# Fitting a minibinder to phosphomevalonate kinase

This site on an insect (Neoptera) phosphomevalonate kinase mixes acidic and basic side chains with exposed nonpolar ones. A binder must displace water from all of them, and each polar group it buries needs a new partner to repay that cost.

Target sequence: MSPRVVLLFSGKRKSGKDYLTDHLQQLLKDKCEIIKISAPIKHYWAKQNNLNFNELLSNSDYKELHRLEMIRWSDSIREKDYGYFCRQACKDAKEKPIWIVSDIRRKTDIRWFKDTYKDLVRTIHIEADEETRKSRGFHYKDGVDNVASECDLDDFHDWDLVINNGEGGLKLQDQMDSILALCKNLL

Starting binder, 92 residues: MKSFEERLKEVIEEVLTEEERKRLAEAFNVPIEQMPLGVGIYFLLGWGPADALINFLVENGVSREKAEEVDKFLKENYRELDEFYDELLKDA

In silico complex, binder last:
């Protein structure tokens, strides 16, 4: 059975996106399914590249190289089939009335979901200023924060909802109420 | 609050004997202290729904009952495992 609403979440590292999606899942319980586009990226890349567990766990240069190579590999796949990873992530998703896609990072991801699920799609961007993100442990890292998967949406502004999760003035309940309001006419 | 890594290590130590843990550390080619993370990464990347982790653990001398218990923990905590893996790669 297809979902009744598909929530696409975007947010930079340490913006609080995962905190909010975890709370939303706790609130919705069995009515929702969390989908990560990165899951098939990790699974298929790792299967093709025979990861060395010892190096992965103990060698920061090895970890960084694998991260960069995985990103480059996923970009090459997207160039030939921009919806490949979105399609794979959805194929594995459980049938629930609410799908929460927690890691939208590309305009093409948004396009694929809107083309596939049409009026069921709602887009949510979580913002926090850099000072707030730094207080949460954000450290800018070349090769992580300047790649397409972290920057492609910088000039995208057609979000259905933008949540400012900085400065501490916004209550969690108000954030959840705003997200649930997007779902109201679809459930 | 205990980190996911701490909770995984605790489950592994509760379910598996020291001998079983040493055998798995050898299979992953890691120090025994890092073997629980090897189990978690294997589950995440080996596709849990296909029983890949269970079969791997059984092949390495763990009873199926114990393997299923570890697999259940990882399935129930899949999001935290996935986030931990992302942090591992991004904090390198």
């Amino acid at each position: 059975m297809s979902p009744r609403v598909v929530l696409l979440f975007s947010g930079k590292r340490k913006s609080g996106k995962d905190y909010l999606t975890d709370h939303l899942q706790q609130l919705l319980k069995d009515k929702c399914e969390i989908i990560k586009i990165s899951a098939p990226i990790k699974h298929y890349w790792a299967k093709q590249n025979n990861l060395n567990f010892n190096e992965l766990l103990s060698n920061s240069d090895y970890k960084e190289l694998h991260r960069l190579e995985m990103i480059r590999w996923s970009d090459s796949i997207r160039e030939k089939d921009y919806g490949y990873f979105c399609r794979q992530a959805c194929k594995d998703a459980k049938e629930k009335p609410i799908w929460i896609v927690s890691d939208i990072r590309r305009k093409t991801d948004i396009r694929w979901f809107k083309d596939t699920y049409k009026d069921l799609v709602r887009t949510i961007h979580i913002e926090a200023d850099e000072e707030t993100r730094k207080s949460r442990g954000f450290h800018y890292k070349d090769g992580v924060d300047n790649v397409a998967s972290e920057c492609d949406l910088d000039d995208f502004h057609d979000w259905d909802l933008v949540i400012n999760n900085g400065e501490g003035g916004l209550k969690l309940q108000d954030q959840m109420d705003s997200i649930l309001a997007l779902c109201k006419n679809l459930l | 609050m205990k980190s996911f890594e701490e909770r995984l290590k605790e489950v592994i130590e509760e379910v598996l004997t020291e001998e079983e843990r040493k055998r798995l550390a050898e299979a992953f080619n890691v120090p025994i202290e890092q073997m629980p993370l090897g189990v978690g990464i294997y589950f995440l990347l080996g596709w849990g729904p296909a029983d890949a982790l269970i079969n791997f653990l059984v092949e390495n001398g763990v009873s199926r009952e114990k393997a299923e218990e570890v697999d259940k923990f990882l399935k129930e905590n899949y999001r935290e495992l996935d986030e931990f893996y992302d942090e591992l790669l991004k904090d390198a």

All structures and binding outcomes here are computed predictions, not measurements. Each variant is made from, and compared with, the parent sequence, meaning the best design so far. Mutations always refer to the binder.

## 1. F28A+L45F+E83N

These mutations fall in helices 2, 3 and 5 of the starting binder, which has no reliable placement on the target and so no assignable contacts. Does F28A+L45F+E83N improve binding?

Result: No, predicted binding is worse. The variant cannot be placed reliably either, so contacts offer no explanation.

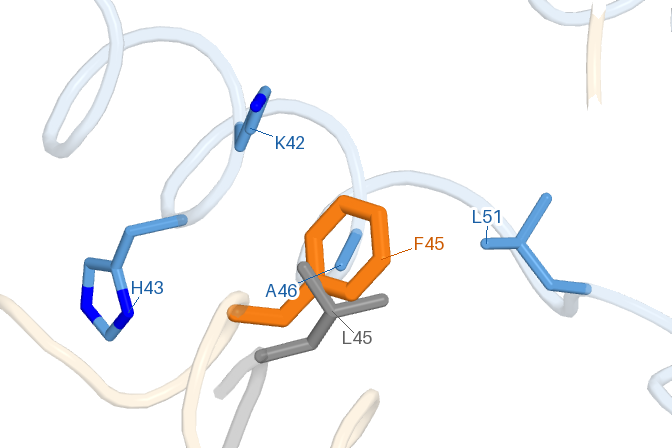
L45F with target K42, H43, A46 and L51, showing the old side chain in gray, the new one in orange and target residues in blue. Only one of the repeated predictions is pictured each time, with dashes for its possible hydrogen bonds; the text goes by what most predictions agree on, which may be fewer bonds.

## 2. L45F+Y78E+R79W

Here L45F joins two helix 5 mutations, an aromatic ring to an acid and a base to an indole, all at residues with unknown contacts. Is this variant likely to gain or lose affinity?

Result: Likely to lose affinity. Its modelled position remains uncertain, and no single mutation can be blamed.

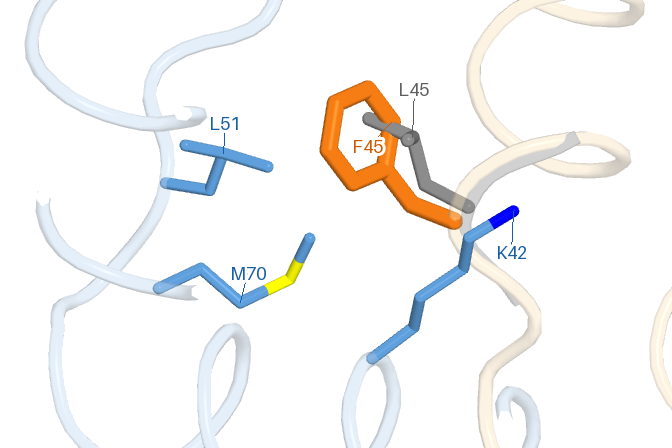
L45F with target K42, L51 and M70, the old binder superimposed on the new pose.

## 3. D91E

Binder D91, in the terminal loop, has no established partner, and glutamate lengthens it by one carbon. Does the D91E variant gain or lose affinity?

Result: Neither; predicted affinity is about unchanged. The glutamate only grazes target K63 and K141, probably too lightly to matter, and is not kept.

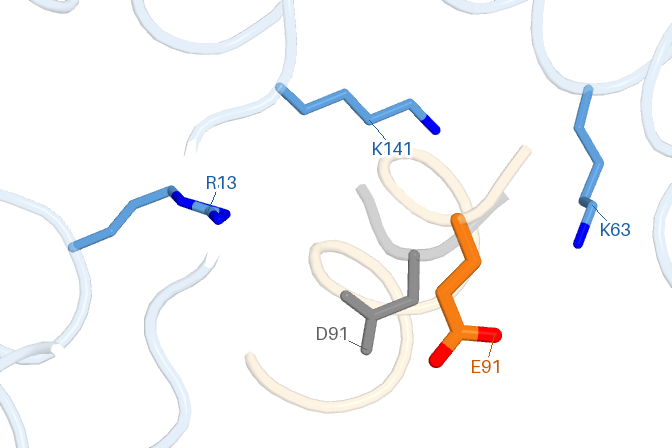
D91E with target R13, K63 and K141.

## 4. D86I

A branched hydrocarbon replaces a helix 5 acid whose contacts are undefined. Could D86I give the binder a tighter hold?

Result: No, a looser hold is predicted. Without a dependable model of the complex, the cause stays open.

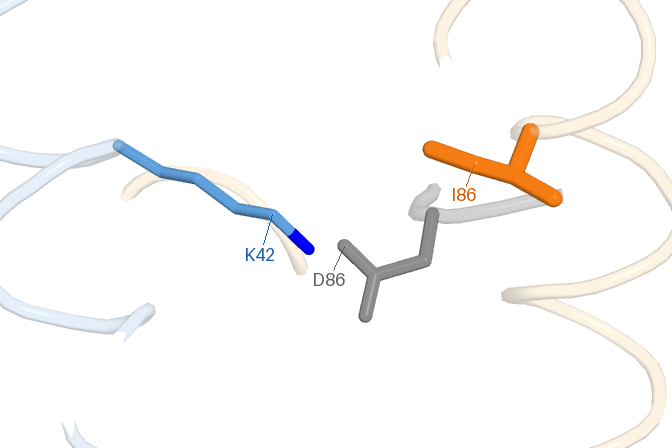
D86I with target K42.

## 5. D82N

This mutation removes another helix 5 charge while nearly preserving shape, again at a residue with no known partners. Does D82N improve binding?

Result: No, computed binding is worse. The charge may be useful, but the placement is too uncertain to show how.

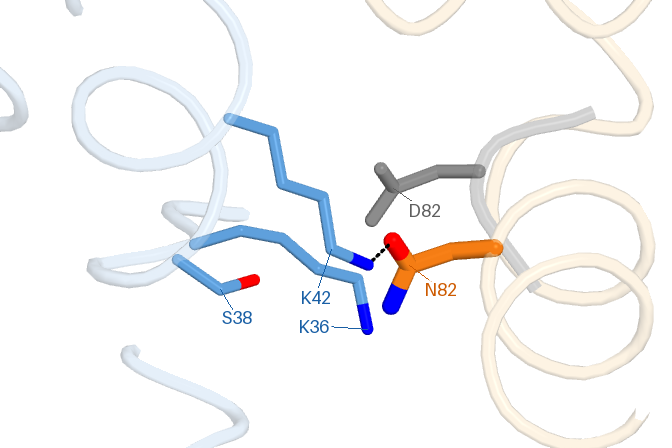
D82N with target K36, S38 and K42.

## 6. E83N

Binder E83 in helix 5, its contacts also unresolved, now becomes a shorter, neutral amide with no accompanying mutations. Is the E83N variant likely to gain or lose affinity?

Result: Likely to gain affinity, according to the model. Binder N83 hydrogen-bonds to target D18, an acid that glutamate would plausibly repel. This variant becomes the parent sequence. The loss in variant 1 therefore seems to come from F28A, L45F or both.

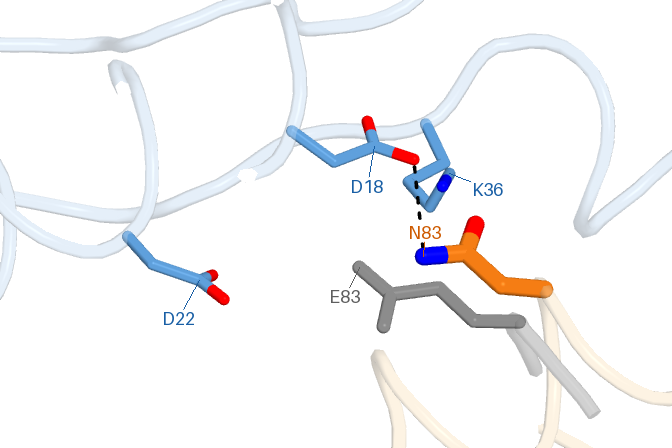
E83N with target D18, D22 and K36.

## 7. W47M+R79H+L89S

The binder's loop residue W47 rests against target P40, H43 and D92. In helix 5, R79 forms a salt bridge with target D22, and L89 meets target H66 and R67. Does the W47M+R79H+L89S variant gain or lose affinity?

Result: It loses predicted affinity and no longer docks convincingly. Shrinking three contacting side chains probably removes too much support, though their shares cannot be separated.

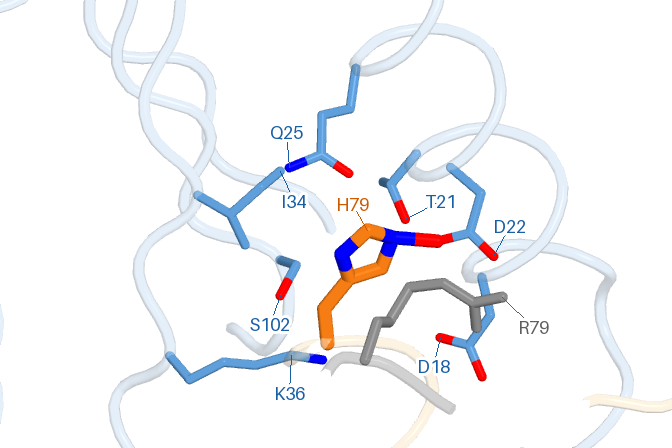
R79H with target residues including T21, D22, K36 and S102.

## 8. R79D

This mutation reverses the charge of binder R79, which lies against target D22 in a salt bridge. Could R79D give the binder a tighter hold?

Result: Yes, a far tighter predicted hold. Binder D79 forms a salt bridge with target K36 and hydrogen bonds with target T21 and S102, which apparently outweigh its closeness to the negative D22. Elsewhere, binder W47 and P49 gain contacts with target Q88 and D92 respectively, and the binder's K75 backbone hydrogen-bonds to target Q25. R79D is carried forward.

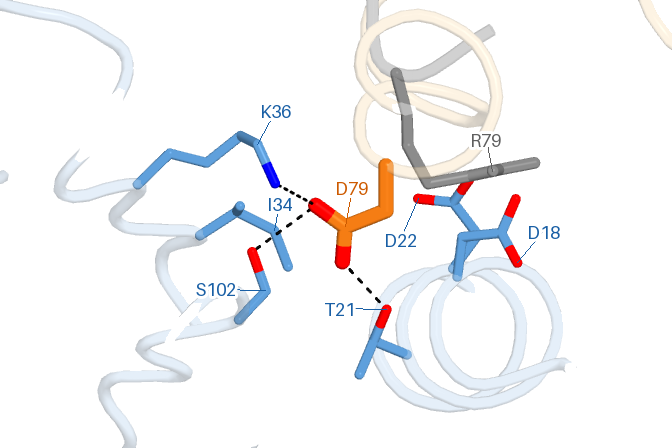
R79D with target D18, T21, D22, I34, K36 and S102.

## 9. N83Y

Binder N83 sits against target D18, and tyrosine puts a large phenol in place of its amide. Does N83Y improve binding?

Result: No, predicted binding is far worse, and the binder's placement becomes unreliable. The ring may be too bulky for this polar spot, though no contacts confirm that.

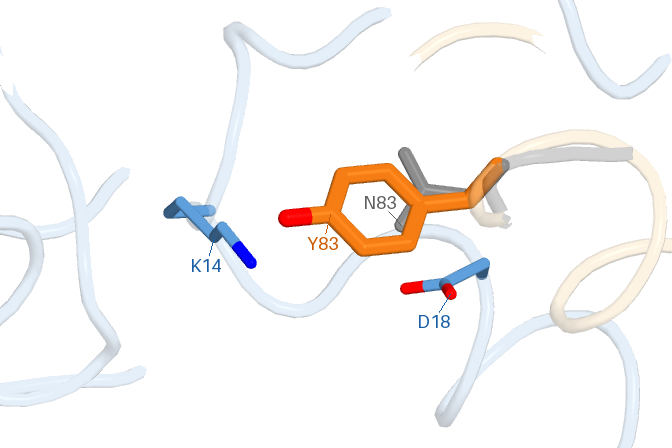
N83Y with target K14 and D18, the variant superimposed on the earlier design's pose.

## 10. W47T

Binder W47 spreads its indole across target A39, P40, H43 and Q88, whereas threonine is small and branched. Is the W47T variant likely to gain or lose affinity?

Result: Likely to lose affinity, by a large computed margin. The threonine touches target A46 and K47 instead, while binder I41, L45 and P49 lose their respective links to target L56, H43 and D92. The broad ring appears to seat this whole region.

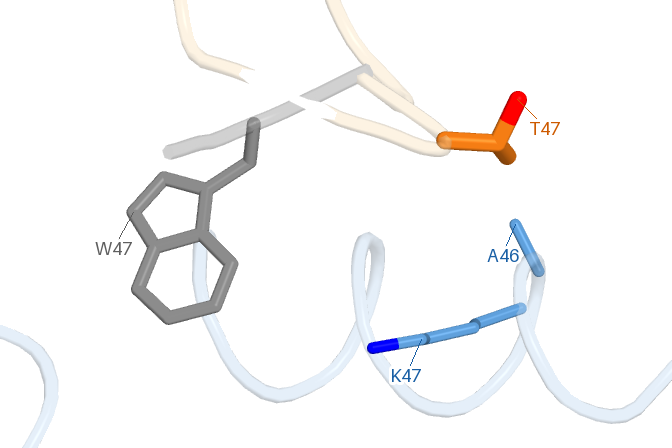
W47T with target A46 and K47, the old binder superimposed on the new pose.

## 11. G38A+L88W+K90E

Binder G38 in helix 3 just brushes target F53. In helix 5, the L88 backbone hydrogen-bonds to target K63. Binder K90 touches target K141 and V144 and pairs with E150, while lying near the target's positive R13 and R105. Does the G38A+L88W+K90E variant gain or lose affinity?

Result: It gains predicted affinity, and all three mutations enter the parent sequence. Binder A38 presses on target F53, and W88 covers target L56, L57 and K63. Binder E90 keeps the K141 and V144 contacts, shedding both the salt bridge and the like-charge encounters. Binder E87 also gains a salt bridge to target K14. Added nonpolar contact and reduced repulsion could both help, but no mutation is tested alone.

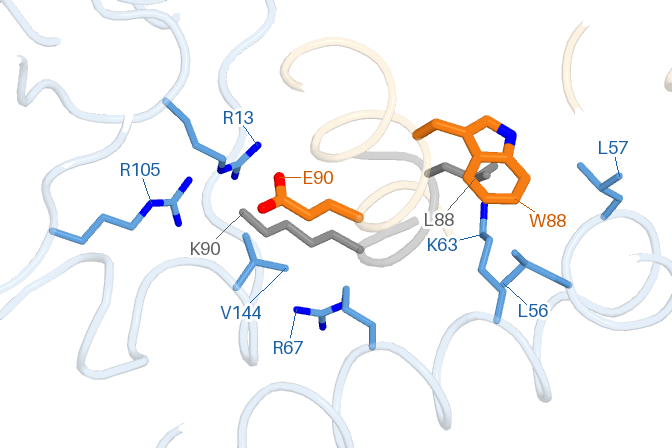
K90E and L88W with target residues including R13, L56, L57, K63, R105 and V144.

## 12. N29H

The binder's loop residue N29 leans on target N54, and histidine exchanges its amide for a ring. Could N29H give the binder a tighter hold?

Result: No, the modelled hold is looser. Histidine touches the same residue, so the contacts do not explain the loss.

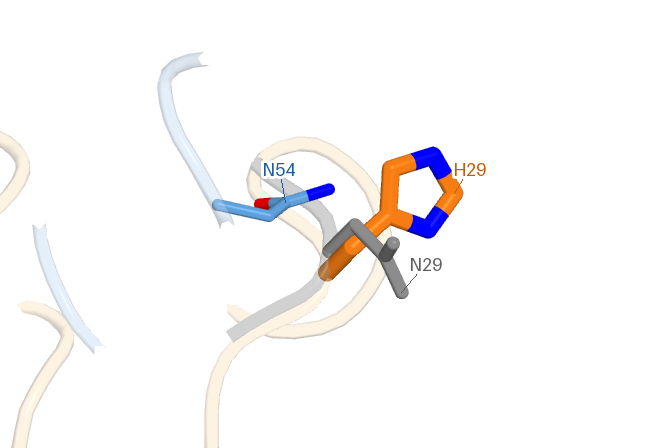
N29H with target N54.

## 13. V30L

In the same loop, binder V30 contacts target L57, and leucine adds one carbon. Does V30L improve binding?

Result: No, it is predicted to be roughly neutral. Binder L30 reaches target N54 as well as L57, but binder N29 loses its own N54 contact. The exchange may cancel out, despite added contacts elsewhere, and valine stays.

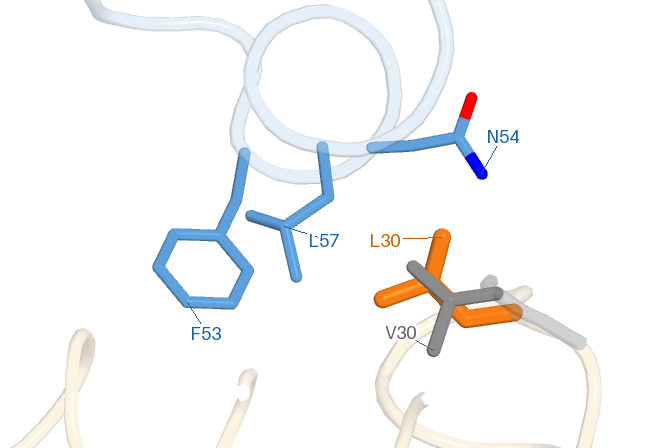
V30L with target F53, N54 and L57.

## 14. N83D

Binder N83 now touches target D18 and hydrogen-bonds to target D22 and K36. Aspartate has a similar shape and a negative charge. Is the N83D variant likely to gain or lose affinity?

Result: Likely to lose affinity, and the predicted drop is large. Both hydrogen bonds disappear, and the new charge sits beside target D18. Binder L45 and W47 also lose contacts. Together with E83N, this suggests that the target's nearby acids favor a neutral hydrogen-bond donor over another carboxylate.

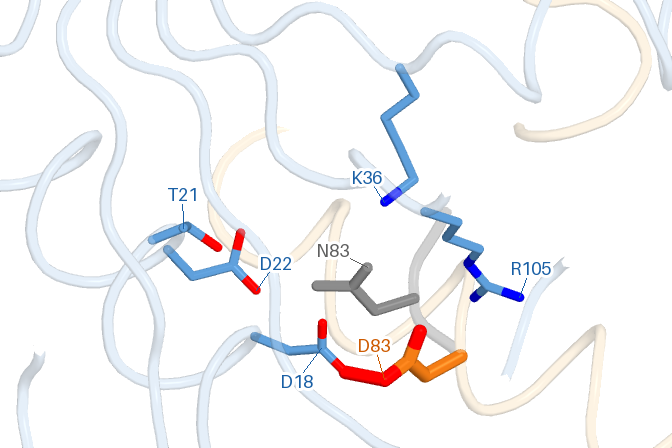
N83D with target D18, T21, D22, K36 and R105.

## 15. G46F

Binder G46, at the end of helix 3, makes only faint contact with target H43. Does the much bulkier G46F variant gain or lose affinity?

Result: It loses predicted affinity. The ring merely skims target H43 and F53, while neighboring binder W47 loses target A39 and Q88. The added bulk may unseat the tryptophan while offering little in return.

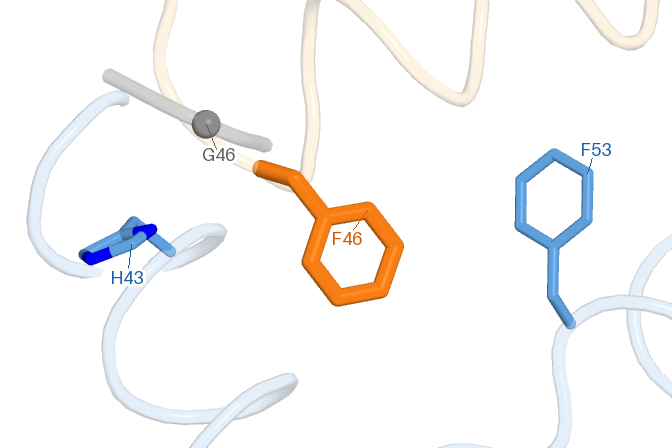
G46F with target H43 and F53.

## 16. Y78F

Binder Y78 in helix 5 lies on target I34 and K36, with its backbone hydrogen-bonded to target Q25. Phenylalanine lacks only the hydroxyl. Could Y78F give the binder a tighter hold?

Result: No, a looser hold is expected. The ring contacts persist, but the backbone bond goes and binder D79 no longer rests on target D22. The hydroxyl has no evident bonding partner, so a small shift of the helix is only a tentative explanation.

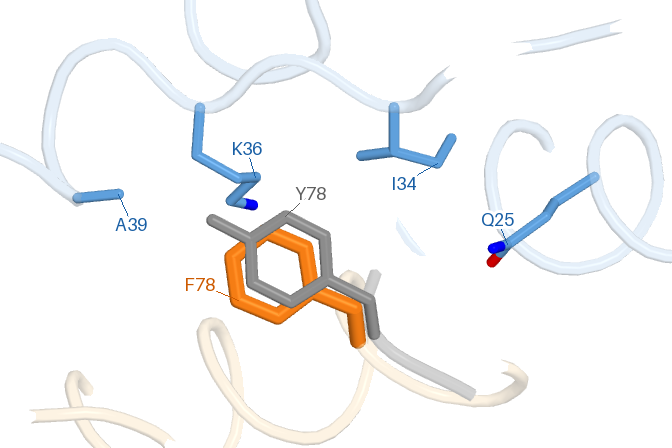
Y78F with target Q25, I34, K36 and A39.

## What does this target want from a binder?

The best design is variant 11, carrying G38A+R79D+E83N+L88W+K90E. Its predicted binding is far better than that of the start, and its interface is modelled with confidence.

Final sequence: MKSFEERLKEVIEEVLTEEERKRLAEAFNVPIEQMPLAVGIYFLLGWGPADALINFLVENGVSREKAEEVDKFLKENYDELDNFYDEWLEDA

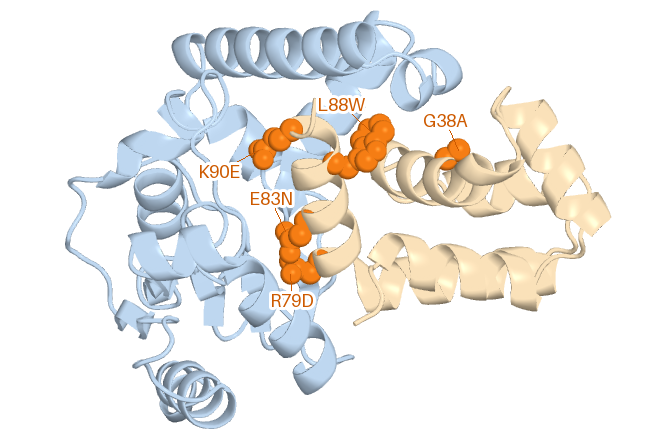
The final complex, with the target pale blue, the binder pale orange and side chains that differ from the start as orange spheres.

Along binder helix 5, the predictions favor closely matched polar groups. Position 79 suits a short acid that reaches target K36, T21 and S102, while position 83 suits a small neutral amide beside target D18 and D22. Tyrosine is preferred at 78, as are the acids at 82 and 86, both of which pair with target K42 in the final model.

The favored nonpolar contacts center on binder W47, a broad aromatic over target P40 and H43, with glycine beside it at 46. Binder F28, A38, I41 and Y42 gather around target F53, and binder W88 covers target L56 and L57, although A38, W88 and E90 are supported only as a set.

The predictions argue most strongly against aspartate or a bulky ring at binder position 83, and against shrinking W47 to threonine. They also disfavor arginine at 79, phenylalanine at 46 or 78, histidine at 29, and removing the charge at 82 or 86.